# Fitting a nanobody to the helical face of a HEPN domain protein

A phenylalanine flanked by lysines and glutamates marks a helical site on the target, a HEPN domain-containing protein from unclassified Candidatus Micrarchaeota.

Target sequence: MEKPDAGQASDWLRQAEADFIAAGHSALLGDFHVAVFSYQQAAEKALKAVLLAQGKNIKKTHDLNAIGRQTGLPKSMQDGARWLSNAYIQSRYGMVEDKIPAEAFTAKHSAKAAFAAEELITWCRKNIAKKK

Starting nanobody: QVKLQQSGGGLVQPGGSLRLSCAASESISSRYLMGWYRQAPGNQRELVATILSGGTALYADSVKGRFTISRDNAKNTVYLQMNNLEPGDTAVYYCNLITYDPWDNLNEYWGQGTQVTVSS

Predicted structure:
Amino acid sequence: MEKPDAGQASDWLRQAEADFIAAGHSALLGDFHVAVFSYQQAAEKALKAVLLAQGKNIKKTHDLNAIGRQTGLPKSMQDGARWLSNAYIQSRYGMVEDKIPAEAFTAKHSAKAAFAAEELITWCRKNIAKKK
Amino acid sequence: QVKLQQSGGGLVQPGGSLRLSCAASESISSRYLMGWYRQAPGNQRELVATILSGGTALYADSVKGRFTISRDNAKNTVYLQMNNLEPGDTAVYYCNLITYDPWDNLNEYWGQGTQVTVSS
Repeated sequence: MEKPDAGQASDWLRQAEADFIAAGHSALLGDFHVAVFSYQQAAEKALKAVLLAQGKNIKKTHDLNAIGRQTGLPKSMQDGARWLSNAYIQSRYGMVEDKIPAEAFTAKHSAKAAFAAEELITWCRKNIAKKK
Repeated sequence: QVKLQQSGGGLVQPGGSLRLSCAASESISSRYLMGWYRQAPGNQRELVATILSGGTALYADSVKGRFTISRDNAKNTVYLQMNNLEPGDTAVYYCNLITYDPWDNLNEYWGQGTQVTVSS
């Protein structure tokens, strides 16, 4: 009973890792705004998996810092999480200099999202494993 | 400034193998994305394979199962092992690196290009 949702947390993490791979495929195709959006979604699921492993309530939010604070995410990762959360908003709703997101996002944006998501998911994986 | 030095390539018969190398001139950030692009005459440059600093490797469908990207972080080098080559693989292959410079700016670097020719 100490881990009532251990299987659910593992499933959420597996989905997060699959979504991370899918985001990379979008980047391979040059669909960088999709890649950025998808990297944020992968990181969000991984952080929510940590909340489930901790027996905590999951809030409906895309703000990775809000979720991360509940999990105990290190401060060293909070800037990446904030950047990725803002990039999520811009990938869905942003317009810069008359460019839609599909035109505004670049390989460098996608790489930065990948770095942030990979670090966040790696931390989440380790912290789910520690809950034994 | 980082420079990418490519080696390998050349002429090979269909079904043959080649190994491309791409070495960075200096140590790079622990956060990087390295990859290989190729461009045949008259075509746009296309992504072939990438590898993230965390080890995730991805491949274009056209090369999946035949090409393997790998890295040696101690040598700041990435490799592309190309097996079972087909005439359609004939192109100039370019190494690409996205990483941070010492001033924490994210930059993109390109190698000089290496010709791969698969005779039909």

Numbering runs sequentially along each chain and follows no antibody scheme. All structures are computed, and computation alone decides whether a mutation strengthens, weakens or maintains binding. Each round mutates the best design so far, the incumbent, and is compared with it.

## 1. L106D and N107W

L106D with N107W comes out far behind in the prediction. In the incumbent's CDR3, Leu106 lies against target Lys108 and forms a backbone hydrogen bond with it, while Asn107 only grazes it. The variant cannot be placed reliably; lost nonpolar contact or tryptophan's bulk could be responsible.

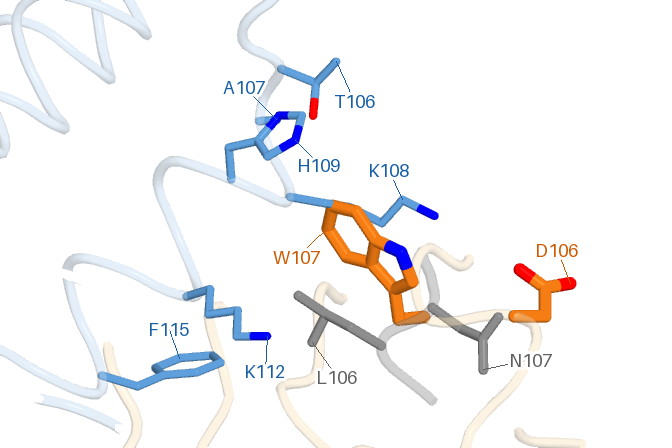
L106D and N107W overlaid on the incumbent's pose near target Lys108, with old side chains gray, new ones orange and target residues blue. Here and below, any dashes link polar atoms that lie close in one sampled model; only those that persist from model to model count as bonds in the text.

## 2. R31I, L52D and Y59H

The prediction puts R31I, L52D and Y59H far behind, without a trustworthy pose. Isoleucine cannot reproduce the salt bridge from CDR1 Arg31 to target Glu119. Aspartate brings charge where CDR2 Leu52 meets target Phe20, Ala114 and Phe115, probably a poor match for that nonpolar patch.

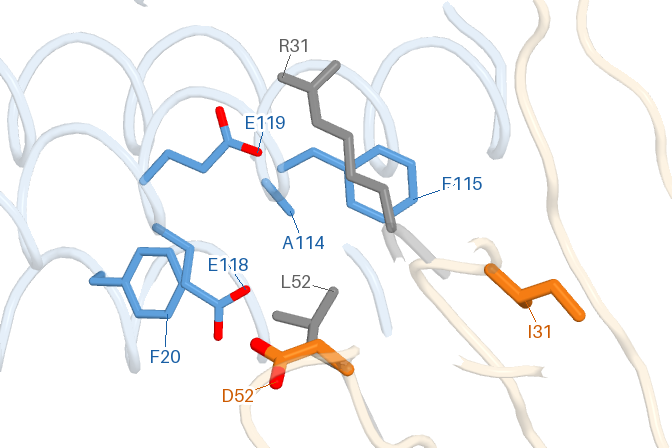
L52D and R31I overlaid on the incumbent's pose near target Phe20, Phe115 and Glu119.

## 3. L33I, L52M and L106I

Together, L33I, L52M and L106I fall far behind in the prediction. The original leucines lie beside target Ala111, Phe20 and Lys108, respectively. All three replacements remain hydrophobic, yet no dependable complex emerges, suggesting that shape matters somewhere among them.

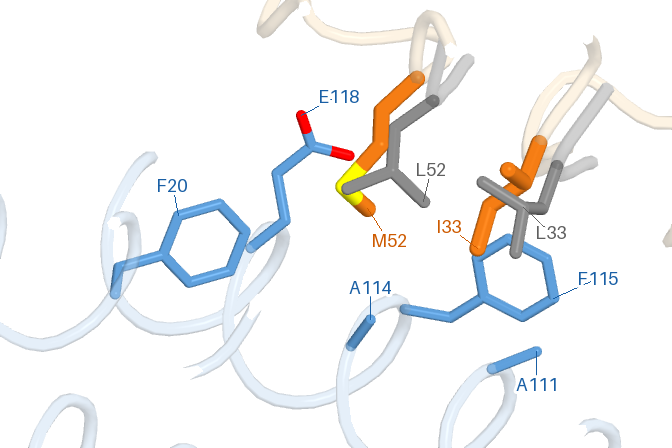
L52M and L33I beside target Phe20, Ala111 and Phe115.

## 4. Y32I, T56R and L58I

Y32I, T56R and L58I also come out far behind, with no settled placement. In CDR2, Thr56 originally rests on target Phe20, and Leu58 on target Gly24, His25 and Leu28. A long arginine or a differently branched isoleucine may fit that surface poorly.

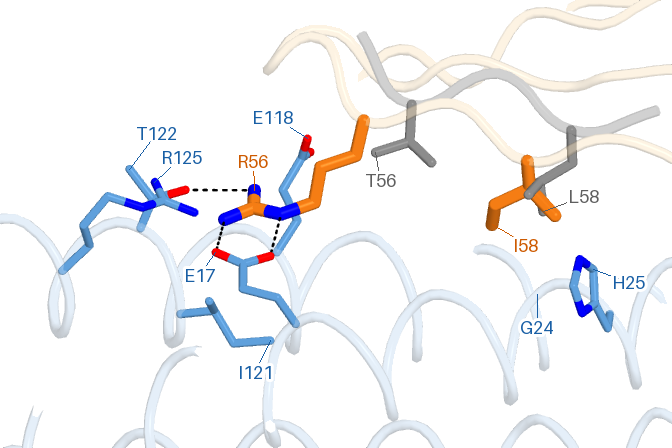
T56R and L58I with target Gly24, His25 and Glu118.

## 5. R31K and W103Y

R31K with W103Y comes out ahead in the prediction and becomes the incumbent. The binder's Lys31 keeps arginine's positive charge, its salt bridge to target Glu119 and its contact with target Phe115. Neither aromatic residue at CDR3 position 103 touches the target consistently, so the contacts do not explain the gain.

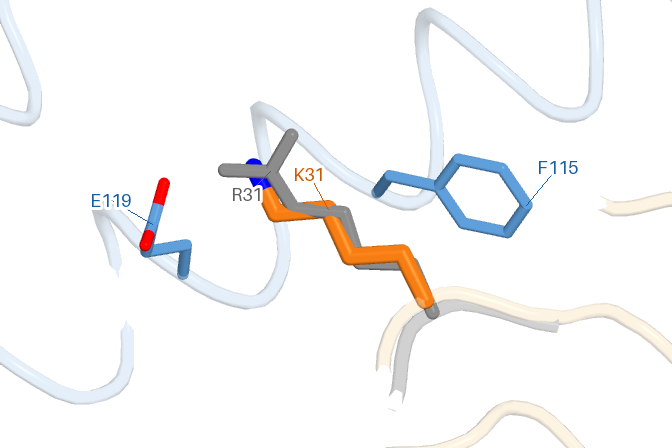
R31K beside target Phe115 and Glu119.

## 6. Y32D and Y59F

With Y32D and Y59F, the design drops far behind and its modelled position becomes uncertain. The binder's Tyr32 and Tyr59 only brush target Phe115 and Leu28, respectively, which explains little. Perhaps the ring at position 32 supports the shape of CDR1.

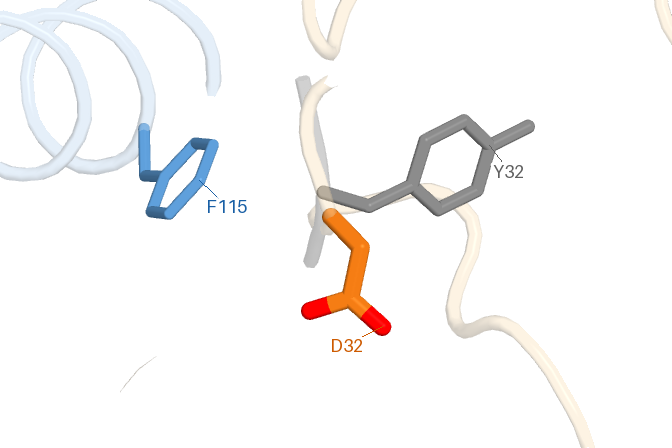
Y32D overlaid on the incumbent's pose near target Phe115.

## 7. L52H, Y100E and L106V

The combination of L52H, Y100E and L106V lands far behind in the prediction. The binder's Leu52 and Tyr100 both lean on target Phe115 and both give way to more polar residues, while valine shortens the side chain facing target Lys108. No reliable structure results, and the three effects cannot be separated.

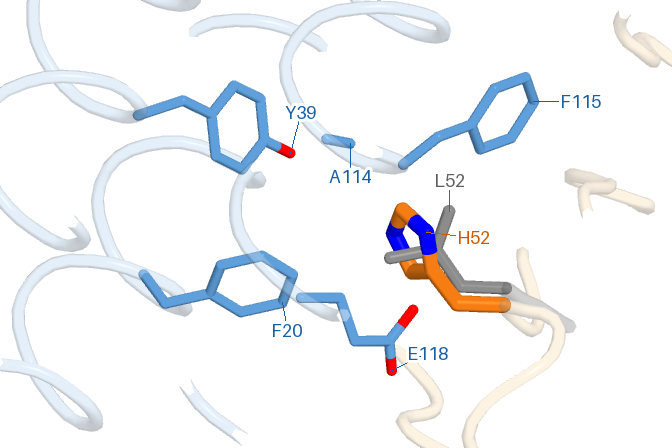
L52H among target Phe20, Ala114, Phe115 and Glu118.

## 8. A57I, Y100E and D104G

A57I, Y100E and D104G come out ahead in the prediction, and all are carried forward. In CDR3, Glu100 retains tyrosine's contact with target Phe115 and adds packing and a salt bridge with target Lys112. Gly104 makes a backbone hydrogen bond to that lysine, whereas Asp104 had no lasting contact; glycine's flexibility may let the loop approach.

In CDR2, position 57 still has no steady partner, but Thr56 gains a backbone hydrogen bond to target Glu118. Engaging the lysine plausibly helps, though no mutation is isolated. Y100E is evidently tolerable in this company, unlike the combination in round 7.

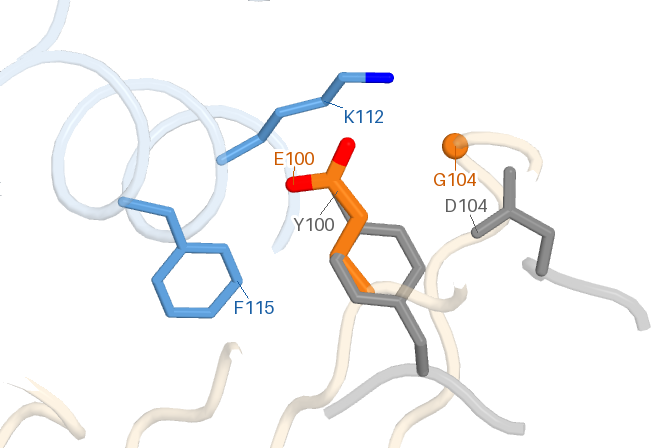
Y100E and D104G beside target Lys112 and Phe115.

## 9. S53R, E100Y and L106N

The prediction leaves S53R, E100Y and L106N far behind, with no credible pose. Restoring tyrosine removes the charge that pairs with target Lys112, and asparagine replaces a leucine lying along target Lys108 and Lys112. Either could hurt, as could arginine's bulk where the binder's Ser53 skims target Glu118.

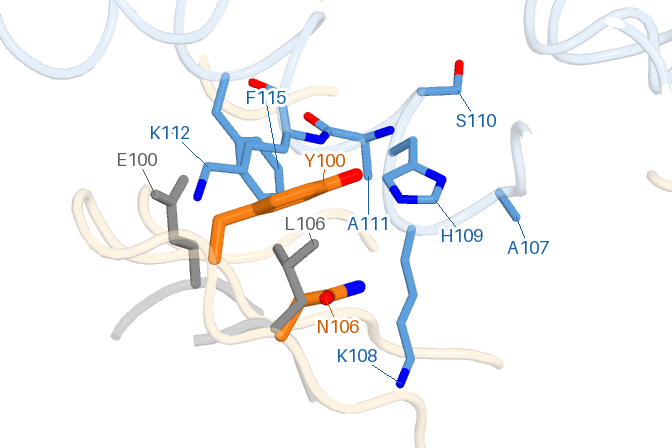
L106N and E100Y overlaid on the incumbent's pose near target Lys108, Lys112 and Phe115.

## 10. L33Y, G54D and I98N

L33Y, G54D and I98N finish far behind, leaving the predicted complex unresolved. The incumbent's Leu33 covers target Ala111 and Phe115, and its Ile98 covers target Ala107, Lys108 and Ala111, surfaces that seem suited to aliphatic side chains. Its Gly54 forms a backbone hydrogen bond to target Glu118, which might repel an aspartate.

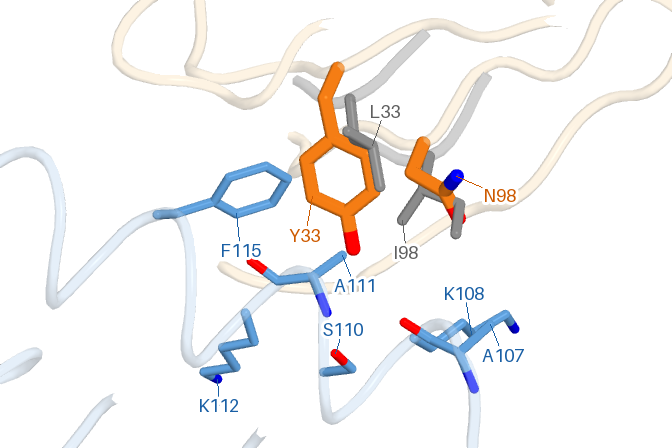
I98N and L33Y overlaid on the incumbent's pose near target Ala107, Ala111 and Phe115.

## 11. Y32H, I98W and G104E

A variant bearing Y32H, I98W and G104E comes out far behind and cannot be positioned with confidence. Tryptophan may be too large for the place Ile98 occupies against the target's alanines. Glutamate could complement target Lys112, but might disfavor the backbone shape through which the binder's Gly104 reaches it.

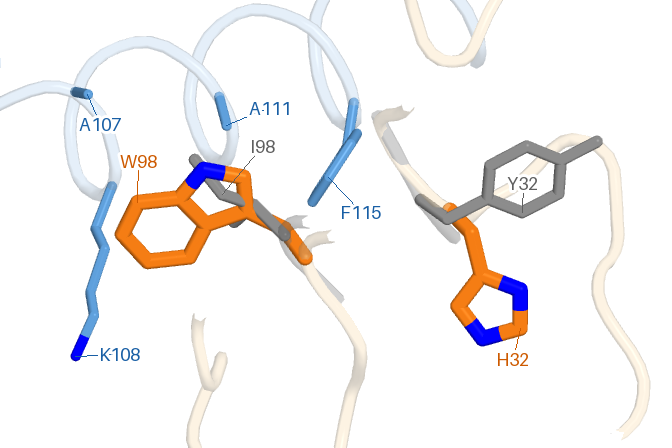
I98W and Y32H overlaid on the incumbent's pose near target Ala107, Ala111 and Phe115.

## 12. L33T, G54D and T56H

L33T, G54D and T56H trail far behind in the prediction, again without a dependable structure. The incumbent's Gly54 and Thr56 both hydrogen-bond to target Glu118, so replacing them may disrupt that arrangement. Threonine at binder position 33 also offers target Ala111 and Phe115 less nonpolar surface.

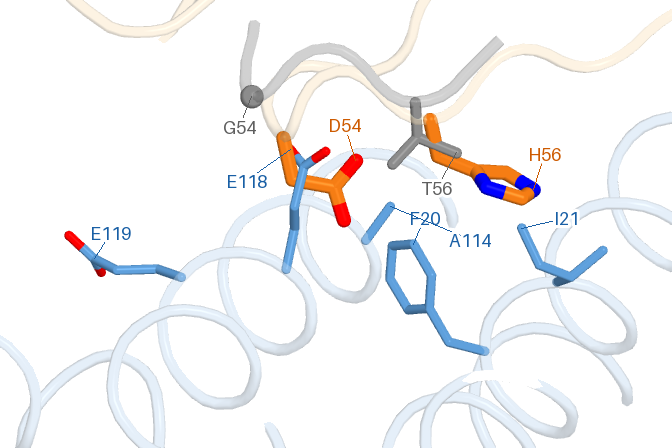
T56H and G54D overlaid on the incumbent's pose near target Phe20 and Glu118.

## 13. T56S and L106F

Pairing T56S with L106F puts the design far behind in the prediction. The binder's Ser56 preserves threonine's contacts, and its Gly55 gains a backbone hydrogen bond to target Glu118. Its Phe106 adds contact with target Phe115 and a backbone hydrogen bond to target Lys108.

However, binder Glu100 loses its packing and salt bridge with target Lys112, and binder Leu58 leaves target Ile21. The larger ring may crowd out the charge pair, at a cost the added contacts do not repay.

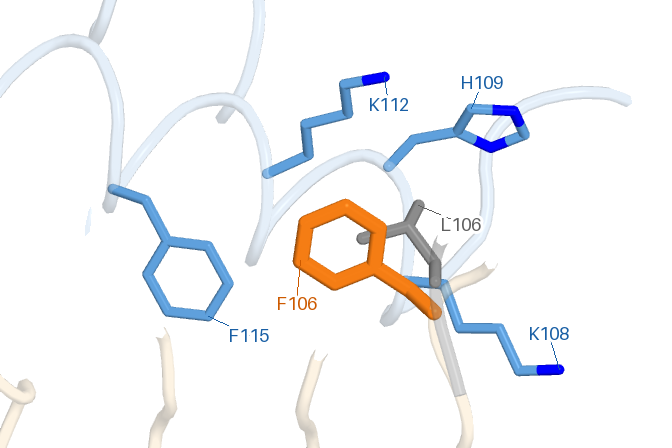
L106F beside target Lys108, Lys112 and Phe115.

## 14. L52F and I57T

L52F and I57T come out far behind, with no convincing modelled pose. The binder's Leu52 nestles among target Phe20, Ala114, Phe115 and Glu118, where a ring may not fit. Its Ile57 lacks steady target contact, although threonine there could alter CDR2 indirectly.

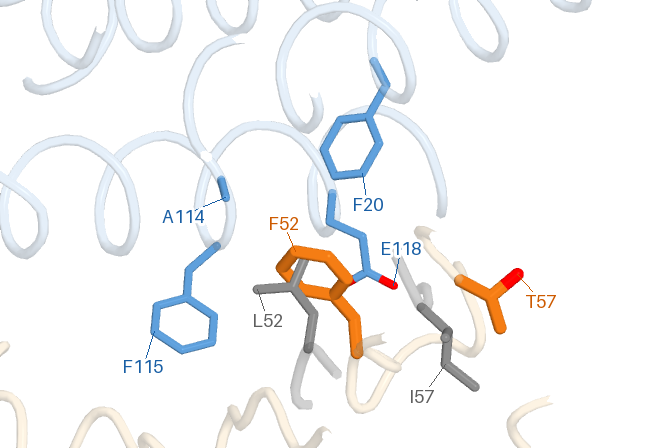
L52F and I57T with target Phe20, Ala114 and Phe115.

## 15. L52H, T99S and L106V

In the prediction, L52H, T99S and L106V end far behind. The binder's His52 keeps contact with target Phe20 and Glu118 but loses Ala114 and Phe115. In CDR3, Val106 gains a backbone hydrogen bond to target Lys108, Ile98 loses contact with that lysine, and position 99 remains marginal. Poorer nonpolar packing is a plausible cause.

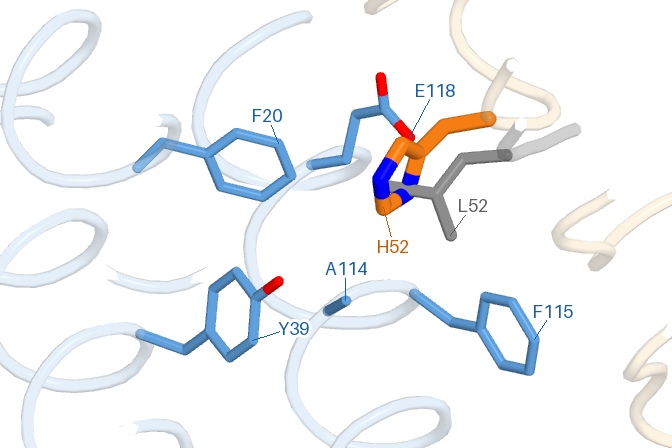
L52H with target Phe20, Ala114, Phe115 and Glu118.

## 16. L33I, L106V and N107S

L33I, L106V and N107S come out ahead in the prediction and are retained. The binder's Ile33 maintains contact with target Ala111 and Phe115. Its Val106 still lies along target Lys108 and Lys112 and adds a backbone hydrogen bond to the former, which Ser107, like asparagine, only grazes.

Elsewhere, binder Ser53, Leu58 and Glu108 gain contacts with target Phe115, His25 and Lys108, respectively. Binder Leu52 gives up target Ala114, Phe115 and Glu118, so similar losses alone probably do not explain round 15. L33I and L106V previously fell behind only alongside Leu52 mutations, which casts suspicion on replacing that leucine.

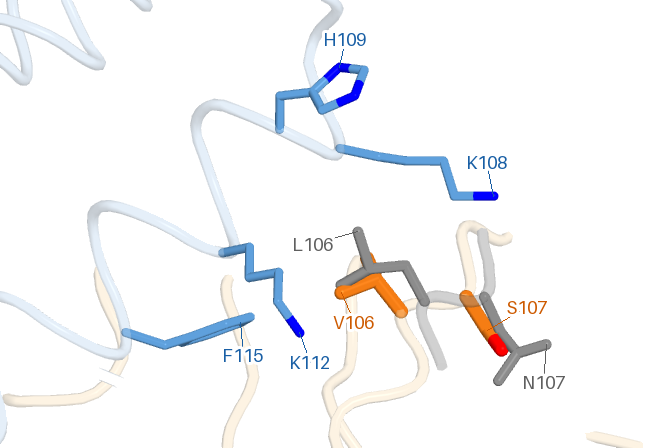
L106V and N107S beside target Lys108 and Lys112.

## The resulting design and what the target favors

The round 16 design is the best overall, far ahead of the start in the prediction. It carries R31K, L33I, A57I, Y100E, W103Y, D104G, L106V and N107S.

Final sequence: QVKLQQSGGGLVQPGGSLRLSCAASESISSKYIMGWYRQAPGNQRELVATILSGGTILYADSVKGRFTISRDNAKNTVYLQMNNLEPGDTAVYYCNLITEDPYGNVSEYWGQGTQVTVSS

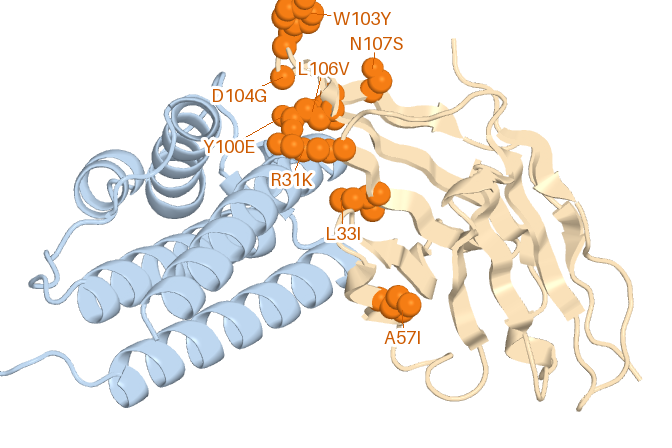
The final complex, with the target pale blue, the binder pale orange and side chains that differ from the start as orange spheres.

The predictions favor moderately sized aliphatic side chains against these helices. On the binder, Leu47, Leu52 and Leu58 cover the target's stretch from Phe20 to Leu28, Ile33 and Ile98 cover its Ala107, Ala111 and Phe115, and Val106 follows its Lys108 and Lys112.

Around this core, they favor complementary charges, with binder Lys31 facing target Glu119 and binder Glu100 facing target Lys112. Glycines at binder positions 54 and 104 supply backbone hydrogen bonds to target Glu118 and Lys112.

Because mutations always came in groups, the cautions are inferences. The predictions argue against replacing the binder's Leu52, Tyr32 or either glycine, and against polar or aromatic side chains at its positions 33, 98 and 106.